Q: How can a nanobody grip a patch made mostly of beta strands, where greasy side chains lie among backbone groups and polar residues that need partners once water is displaced? The target is a FimD/PapC C-terminal domain-containing protein from Aeromonas.

Target sequence: MVAPRRGAIVKLAYETHVGQPLLLKALRQDGSAPPFGAEVVDGRGDAVAVVGQGGLIFVRGEQGTLHVQWGNEGDERCRLDYRVPRSDPAMPYQQVAARCLTPGASS

Starting nanobody: QVQLQESGGGLVQAGGSLRLSCAASGSISDDAVIGWYRQAPGKQRELVAVIFGGLTSYADSVKGRFTISRDNAKNTVYLQMDSLRPEDTAVYYCNAIDQDGTIRTYWGQGTQVTVSS

Predicted structure:
Amino acid sequence: MVAPRRGAIVKLAYETHVGQPLLLKALRQDGSAPPFGAEVVDGRGDAVAVVGQGGLIFVRGEQGTLHVQWGNEGDERCRLDYRVPRSDPAMPYQQVAARCLTPGASS
Amino acid sequence: QVQLQESGGGLVQAGGSLRLSCAASGSISDDAVIGWYRQAPGKQRELVAVIFGGLTSYADSVKGRFTISRDNAKNTVYLQMDSLRPEDTAVYYCNAIDQDGTIRTYWGQGTQVTVSS
């Protein structure tokens, strides 16, 4: 999928990852990061990234939902919703803190 | 279809060095998420190092000893492993997640690294 051209109608979304580079810092309810090496999947279940040190996740996009997982149990995963302001073409990456929440867990 | 091929594994004494290479048979975007994983017998595969866009990150167990780098012109990612320890013994796999356009994920077949005491 490609970015829309000027004057073109965007049909059914660019379903691919064509957004700007984005560096997310994932924070769990207790303020910790998900473990280094945790798998990051999108809403379709495709692996799109991994968690680096300090909870850093590199993705291309402007908003979305990611699922971070490091095991099969419910407390070994968290959901990360992110949205960034309009991207800045002068900057190579935007860095955004984002909460990664485990359903039913205490904050 | 891109294929990843690891090389450079082998037997080395503790304290020694090896350089692993992961060569891609086709183009992978410059900002793909590329990592080295390792799996010792009876253990789960674990991420060792990851690179994208010149940013690098390492597992605590290898930080300061291992260095990931990428040569885009050669379609190759390297893992320089210094000060090797017996606990580094594993099959090492490279992985690439190419986010340009449709998500494409590639794994190599692995290369054995054995560190003798």

A: It has to match both shape and polarity. All structures and effects here are computed, and none rests on a binding measurement. Numbering runs sequentially along each chain, without an antibody scheme.

In the starting model, the binder's CDR1 places D31 against target F58 and R60. In CDR2, F52 covers target L23 and F58, while S57 and Y58 hydrogen-bond to target Q53. CDR3 sets I97, Q99 and I103 along the target strand around V48, and framework L47 meets target F36. Each candidate is built on the running best and compared with it.

Q: What does S57Y do in CDR2?

A: It is predicted to be harmless, with no real gain. The serine hydrogen-bonds to the backbone of target Q53, whereas the tyrosine lies against target L23, L56 and F58, and the binder sits differently. New nonpolar contact may offset the lost bond. The starting design remains the running best.

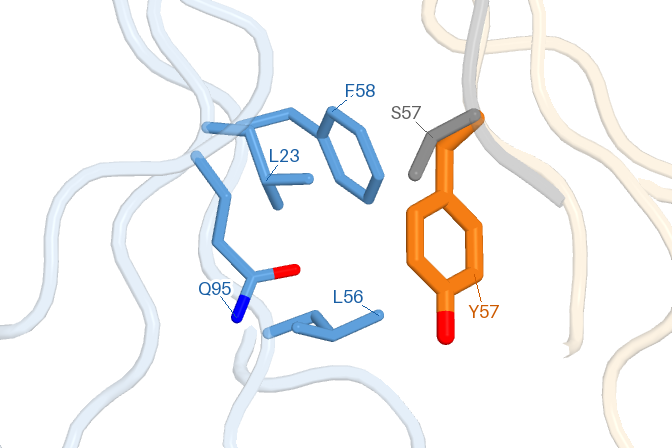
S57Y near target L23, L56 and F58, with the old binder laid onto the new pose, the old side chain gray, the new one orange and target residues blue. Each close-up shows one of several predicted models, with close polar atoms joined by dashes; the description keeps to bonds found in a majority of the models.

Q: How about F52W+G101D, in CDR2 and CDR3?

A: Predicted affinity decreases. The larger ring at binder position 52 keeps target F58 but trades L23 for P21. The new D101 only grazes target Y14 and T16, where glycine has no steady contact. Losing L23 could matter, as could losing glycine's flexibility, but the two mutations cannot be separated.

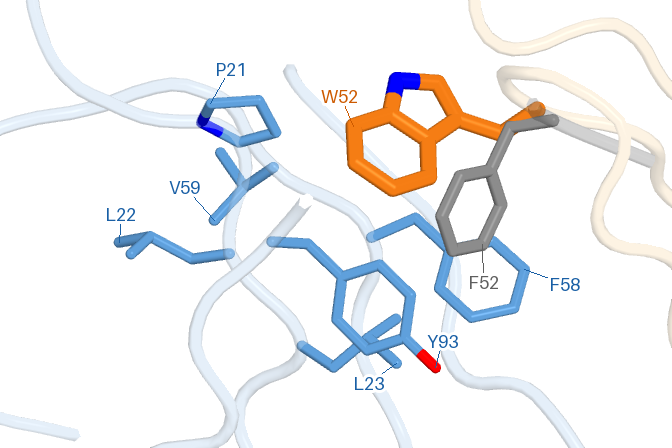
F52W with target P21, L23, F58 and Y93.

Q: And F52S alone?

A: This is predicted to be very harmful. The phenylalanine's contacts with target L23 and F58 give way to a complex that cannot be modelled reliably. A small hydroxyl side chain would presumably leave that greasy surface uncovered.

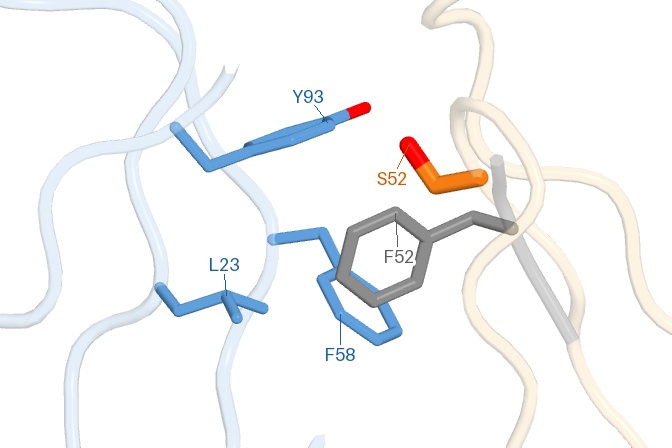
F52S with target L23, F58 and Y93.

Q: What happens with I103L in CDR3?

A: Predicted affinity decreases sharply. Isoleucine rests on target V48, but with leucine the binder has no dependable placement. The two are isomers, so shape is the likely issue: leucine branches one carbon farther from the backbone.

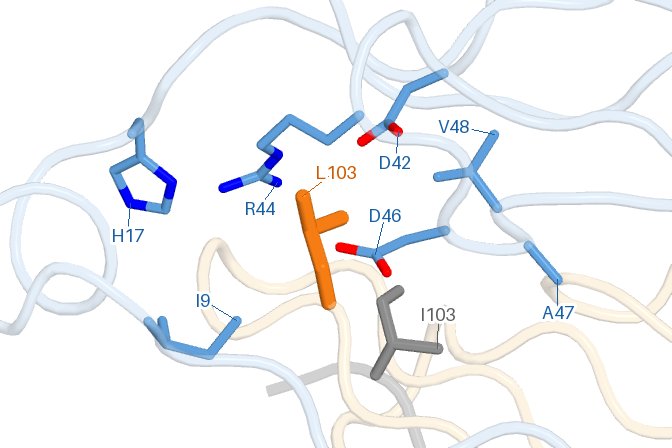
I103L with target R44, A47 and V48.

Q: What about I97W+Q99S in the same loop?

A: The pair is predicted to be severely harmful. Binder I97 touches target V48 and A49, and Q99 hydrogen-bonds to the backbone of target V48, F58 and R60. After the mutations, the docking is uncertain. Tryptophan may be too bulky or serine too short to reach, and either could account for the loss.

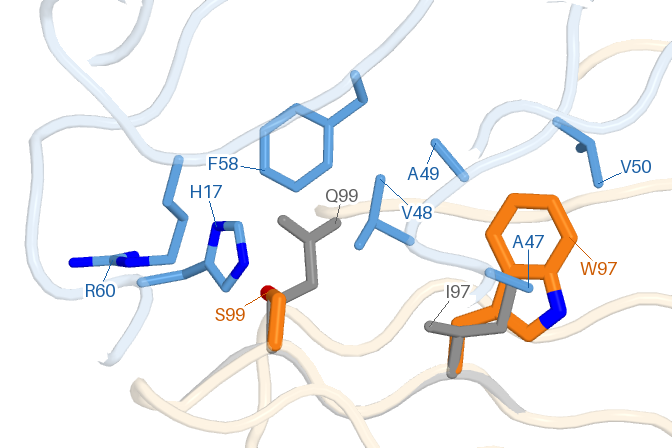
I97W+Q99S laid onto the earlier design's pose, near target V48, A49, F58 and R60.

Q: How does L55A fare in CDR2?

A: Predicted affinity decreases steeply. The leucine leans on target Y93, and the alanine version finds no convincing binding position. A methyl group probably offers too little nonpolar surface to take its place.

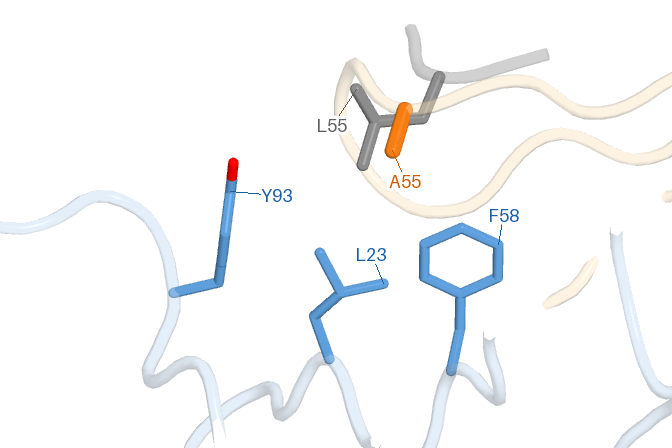
L55A with target L23, F58 and Y93.

Q: What does F52R give?

A: A large decrease in predicted affinity. With arginine replacing the ring that covers target L23 and F58, no trustworthy arrangement emerges. Burying a charge against those hydrocarbon side chains would probably be costly.

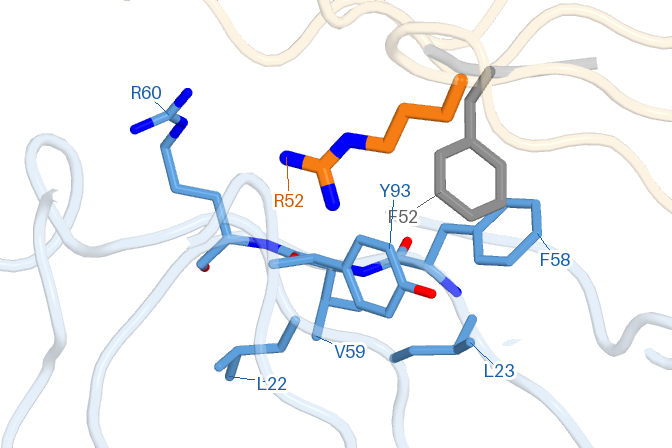
F52R with target L23, F58 and R60.

Q: And I103V?

A: Predicted affinity increases, and this candidate becomes the running best. Valine touches target V48 just as isoleucine does, so the contacts alone do not explain the gain. Both branch at the beta carbon, unlike leucine, which suggests that this spot suits that shape in its more compact form.

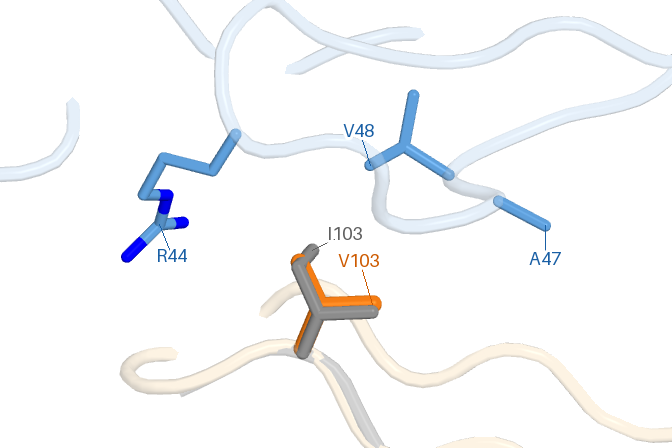
I103V near target R44, A47 and V48, with the old binder laid onto the new pose.

Q: What is the effect of D31I in CDR1?

A: It is predicted to be strongly harmful. The aspartate lies against target F58 and forms a salt bridge with R60, while the isoleucine candidate cannot be placed with confidence. Isoleucine might suit the ring, but it offers the arginine no partner.

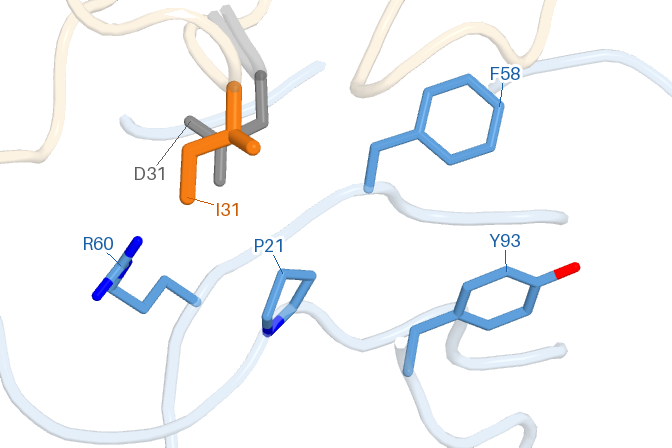
D31I with target P21, F58 and R60.

Q: How does F52I compare?

A: Predicted affinity decreases greatly. The modelled fit becomes unreliable without the phenylalanine on target L23 and F58. Isoleucine is greasy too, so hydrophobicity alone seems insufficient here.

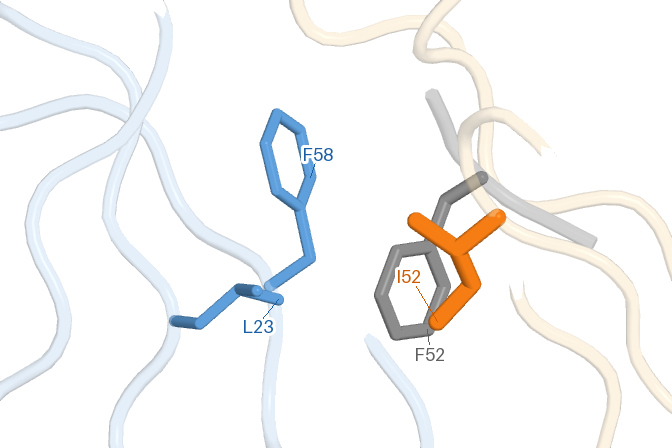
F52I with target L23 and F58.

Q: What about A59L+D100R, in CDR2 and CDR3?

A: Together they are predicted to be helpful, and both join I103V in the running best. Alanine at binder position 59 already touches target F36, and leucine plausibly covers more of that ring. Binder D100 has no steady contact, while R100 comes close to target R60, a like charge that would ordinarily repel it. The leucine is easier to rationalize, but neither mutation can claim the gain alone.

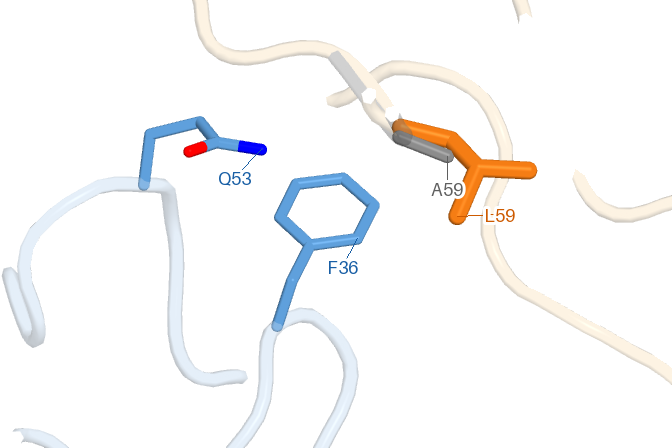
A59L with target F36 and Q53.

Q: What does D31Q do?

A: Predicted affinity decreases by a wide margin. Glutamine keeps the contact with target F58 and hydrogen-bonds to R60, and binder L55 gains a contact with target Y93. The salt bridge is gone, however. Taken with D31I, this suggests that the negative charge matters and a neutral hydrogen bond cannot replace it.

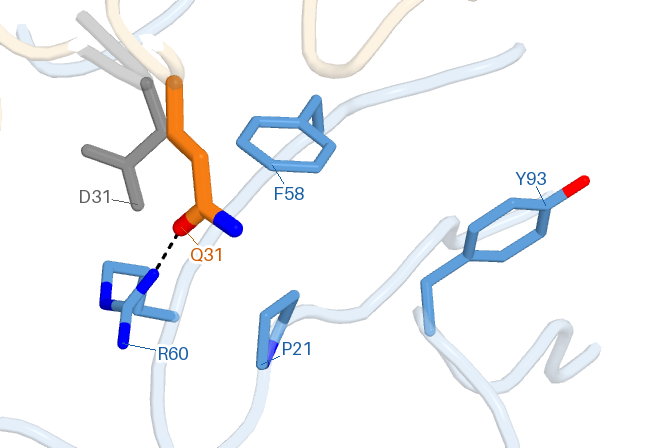
D31Q with target F58, R60 and Y93.

Q: And S57L?

A: It is predicted to be very harmful. Serine nestles against target G52 and Q53 and bonds to the Q53 backbone, whereas leucine leaves the binding geometry unresolved. Its side chain cannot make that bond and may crowd the spot. Tyrosine is tolerated in the earlier candidate, but with a different pose.

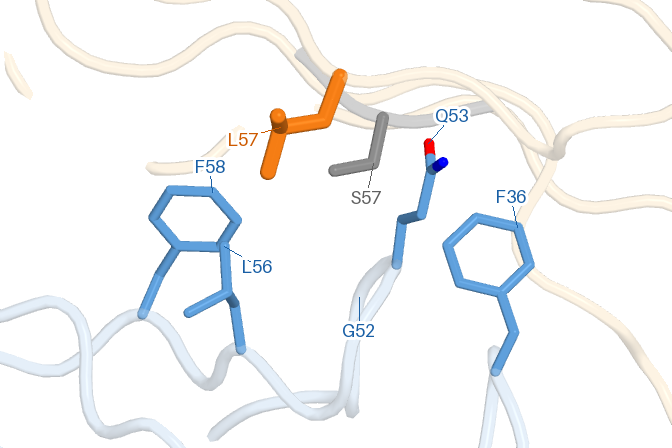
S57L with target F36, G52 and Q53.

Q: How does G53E+L55T fare in CDR2?

A: A major decrease in affinity is predicted. In the running best, binder G53 just brushes target F58 and Y93, and L55 lies against target L23. With both replaced, no credible complex forms in the model. Glutamate may strain or crowd the turn, and threonine gives up greasy surface, but their shares are unknown.

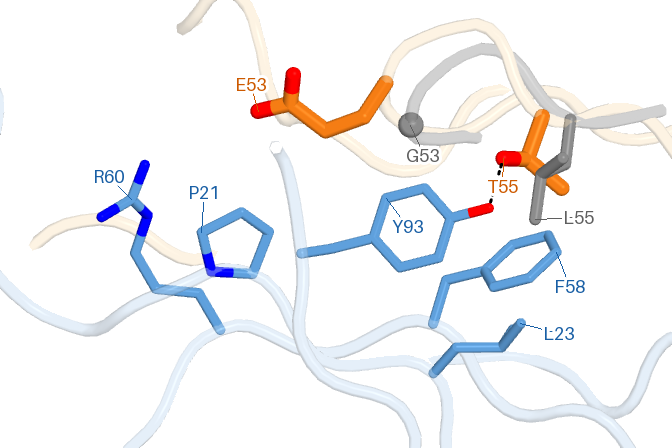
G53E+L55T with target L23, F58 and Y93.

Q: What happens with T105I in CDR3?

A: Predicted affinity decreases, even though isoleucine makes fuller contact with target A47, which threonine only skims. The added contact does not explain this result. The threonine hydroxyl may be useful near the target backbone.

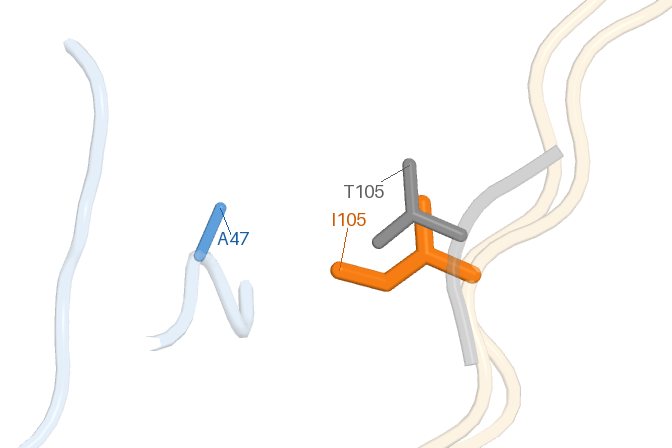
T105I with target A47.

Q: What about R100H?

A: Predicted affinity is essentially unchanged, so R100 stays. Histidine removes the close approach of like charges and makes only glancing contact with target R60. That repulsion seems to cost little on balance, and arginine itself does not appear essential.

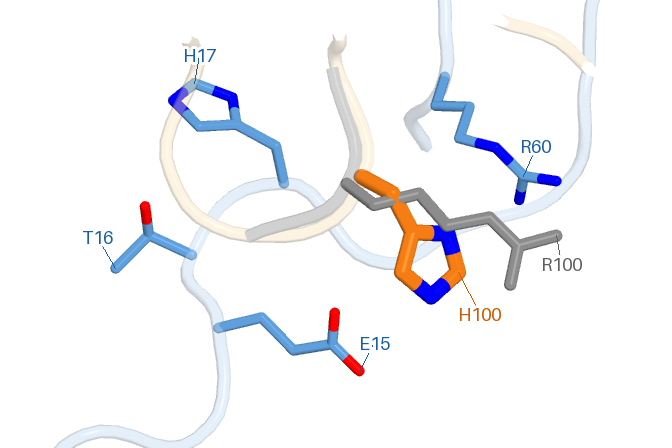
R100H with target H17 and R60.

Q: What does S57D do?

A: It is predicted to be helpful and enters the running best. Like serine, aspartate touches target Q53 and hydrogen-bonds to its backbone. Target G52 now meets binder F52 instead of residue 57, and binder V33 loses contact with target F58. A carboxylate may accept the backbone hydrogen bond more strongly, although the shifts nearby could also contribute.

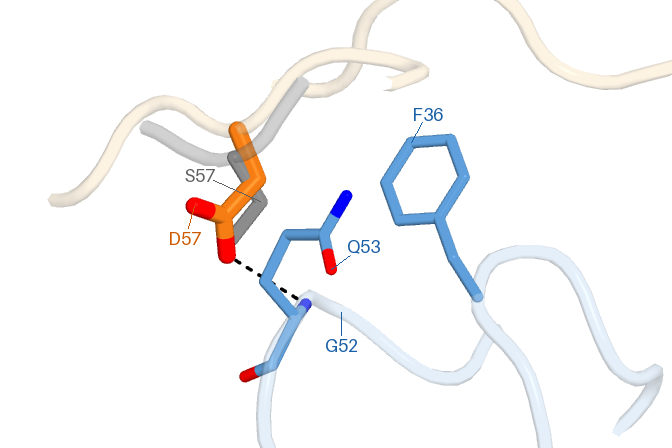
S57D with target F36, G52 and Q53.

Q: And F52L?

A: Predicted affinity decreases drastically. The phenylalanine now spans target G52, L56 and F58, and with leucine the binder's position becomes doubtful. As with isoleucine, an aliphatic side chain apparently cannot stand in for the flat ring.

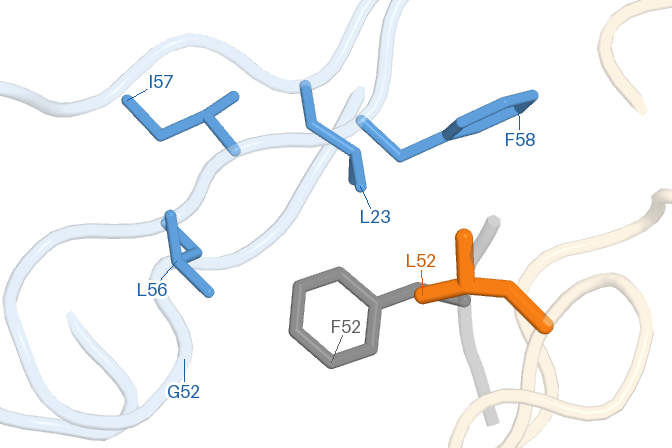
F52L with target G52, L56 and F58.

Q: Which design comes out best overall?

A: The one carrying S57D+A59L+D100R+I103V. Its predicted affinity is far higher than that of the starting design, and its interface is modelled with confidence. In that model, binder D60 also hydrogen-bonds to target Q53, and binder T105 to the backbone of target A47.

Final sequence: QVQLQESGGGLVQAGGSLRLSCAASGSISDDAVIGWYRQAPGKQRELVAVIFGGLTDYLDSVKGRFTISRDNAKNTVYLQMDSLRPEDTAVYYCNAIDQRGTVRTYWGQGTQVTVSS

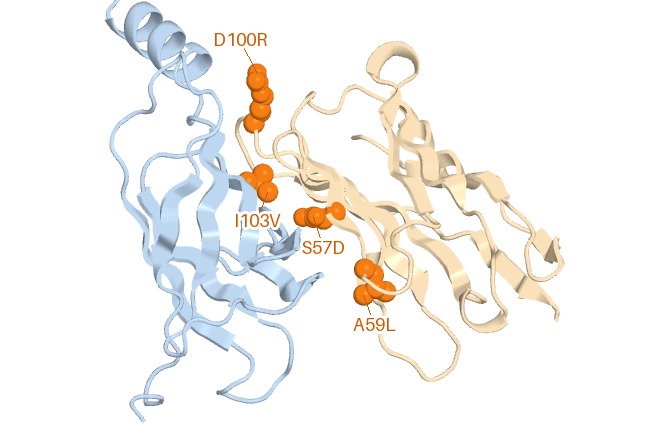
The whole final complex, with the target pale blue, the binder pale orange and side chains that differ from the start as orange spheres.

Q: What does this target want from a binder?

A: The predictions favor closely fitted nonpolar contacts supported by specific polar ones. At binder position 52 they favor phenylalanine against target F58, over smaller, charged or aliphatic replacements. They favor leucine at 55 near target L23 and Y93, and compact, beta-branched valine at 103 on target V48. Leucine at 59 appears to suit target F36, though its support comes from a paired mutation.

Among the binder's polar positions, they favor aspartate at 31 for target R60, a short hydrogen-bond acceptor such as aspartate at 57 for the target Q53 backbone, and threonine at 105 beside target A47. Binder I97 and Q99 are best kept along the target's V48 strand, although they are only changed together, while position 100 accepts arginine or histidine.

The predictions argue against neutralizing binder D31, shrinking L55, or treating leucine, isoleucine and valine as interchangeable. They also discourage swapping a polar side chain for a greasy one merely to add contact, since none of those mutations increases predicted affinity.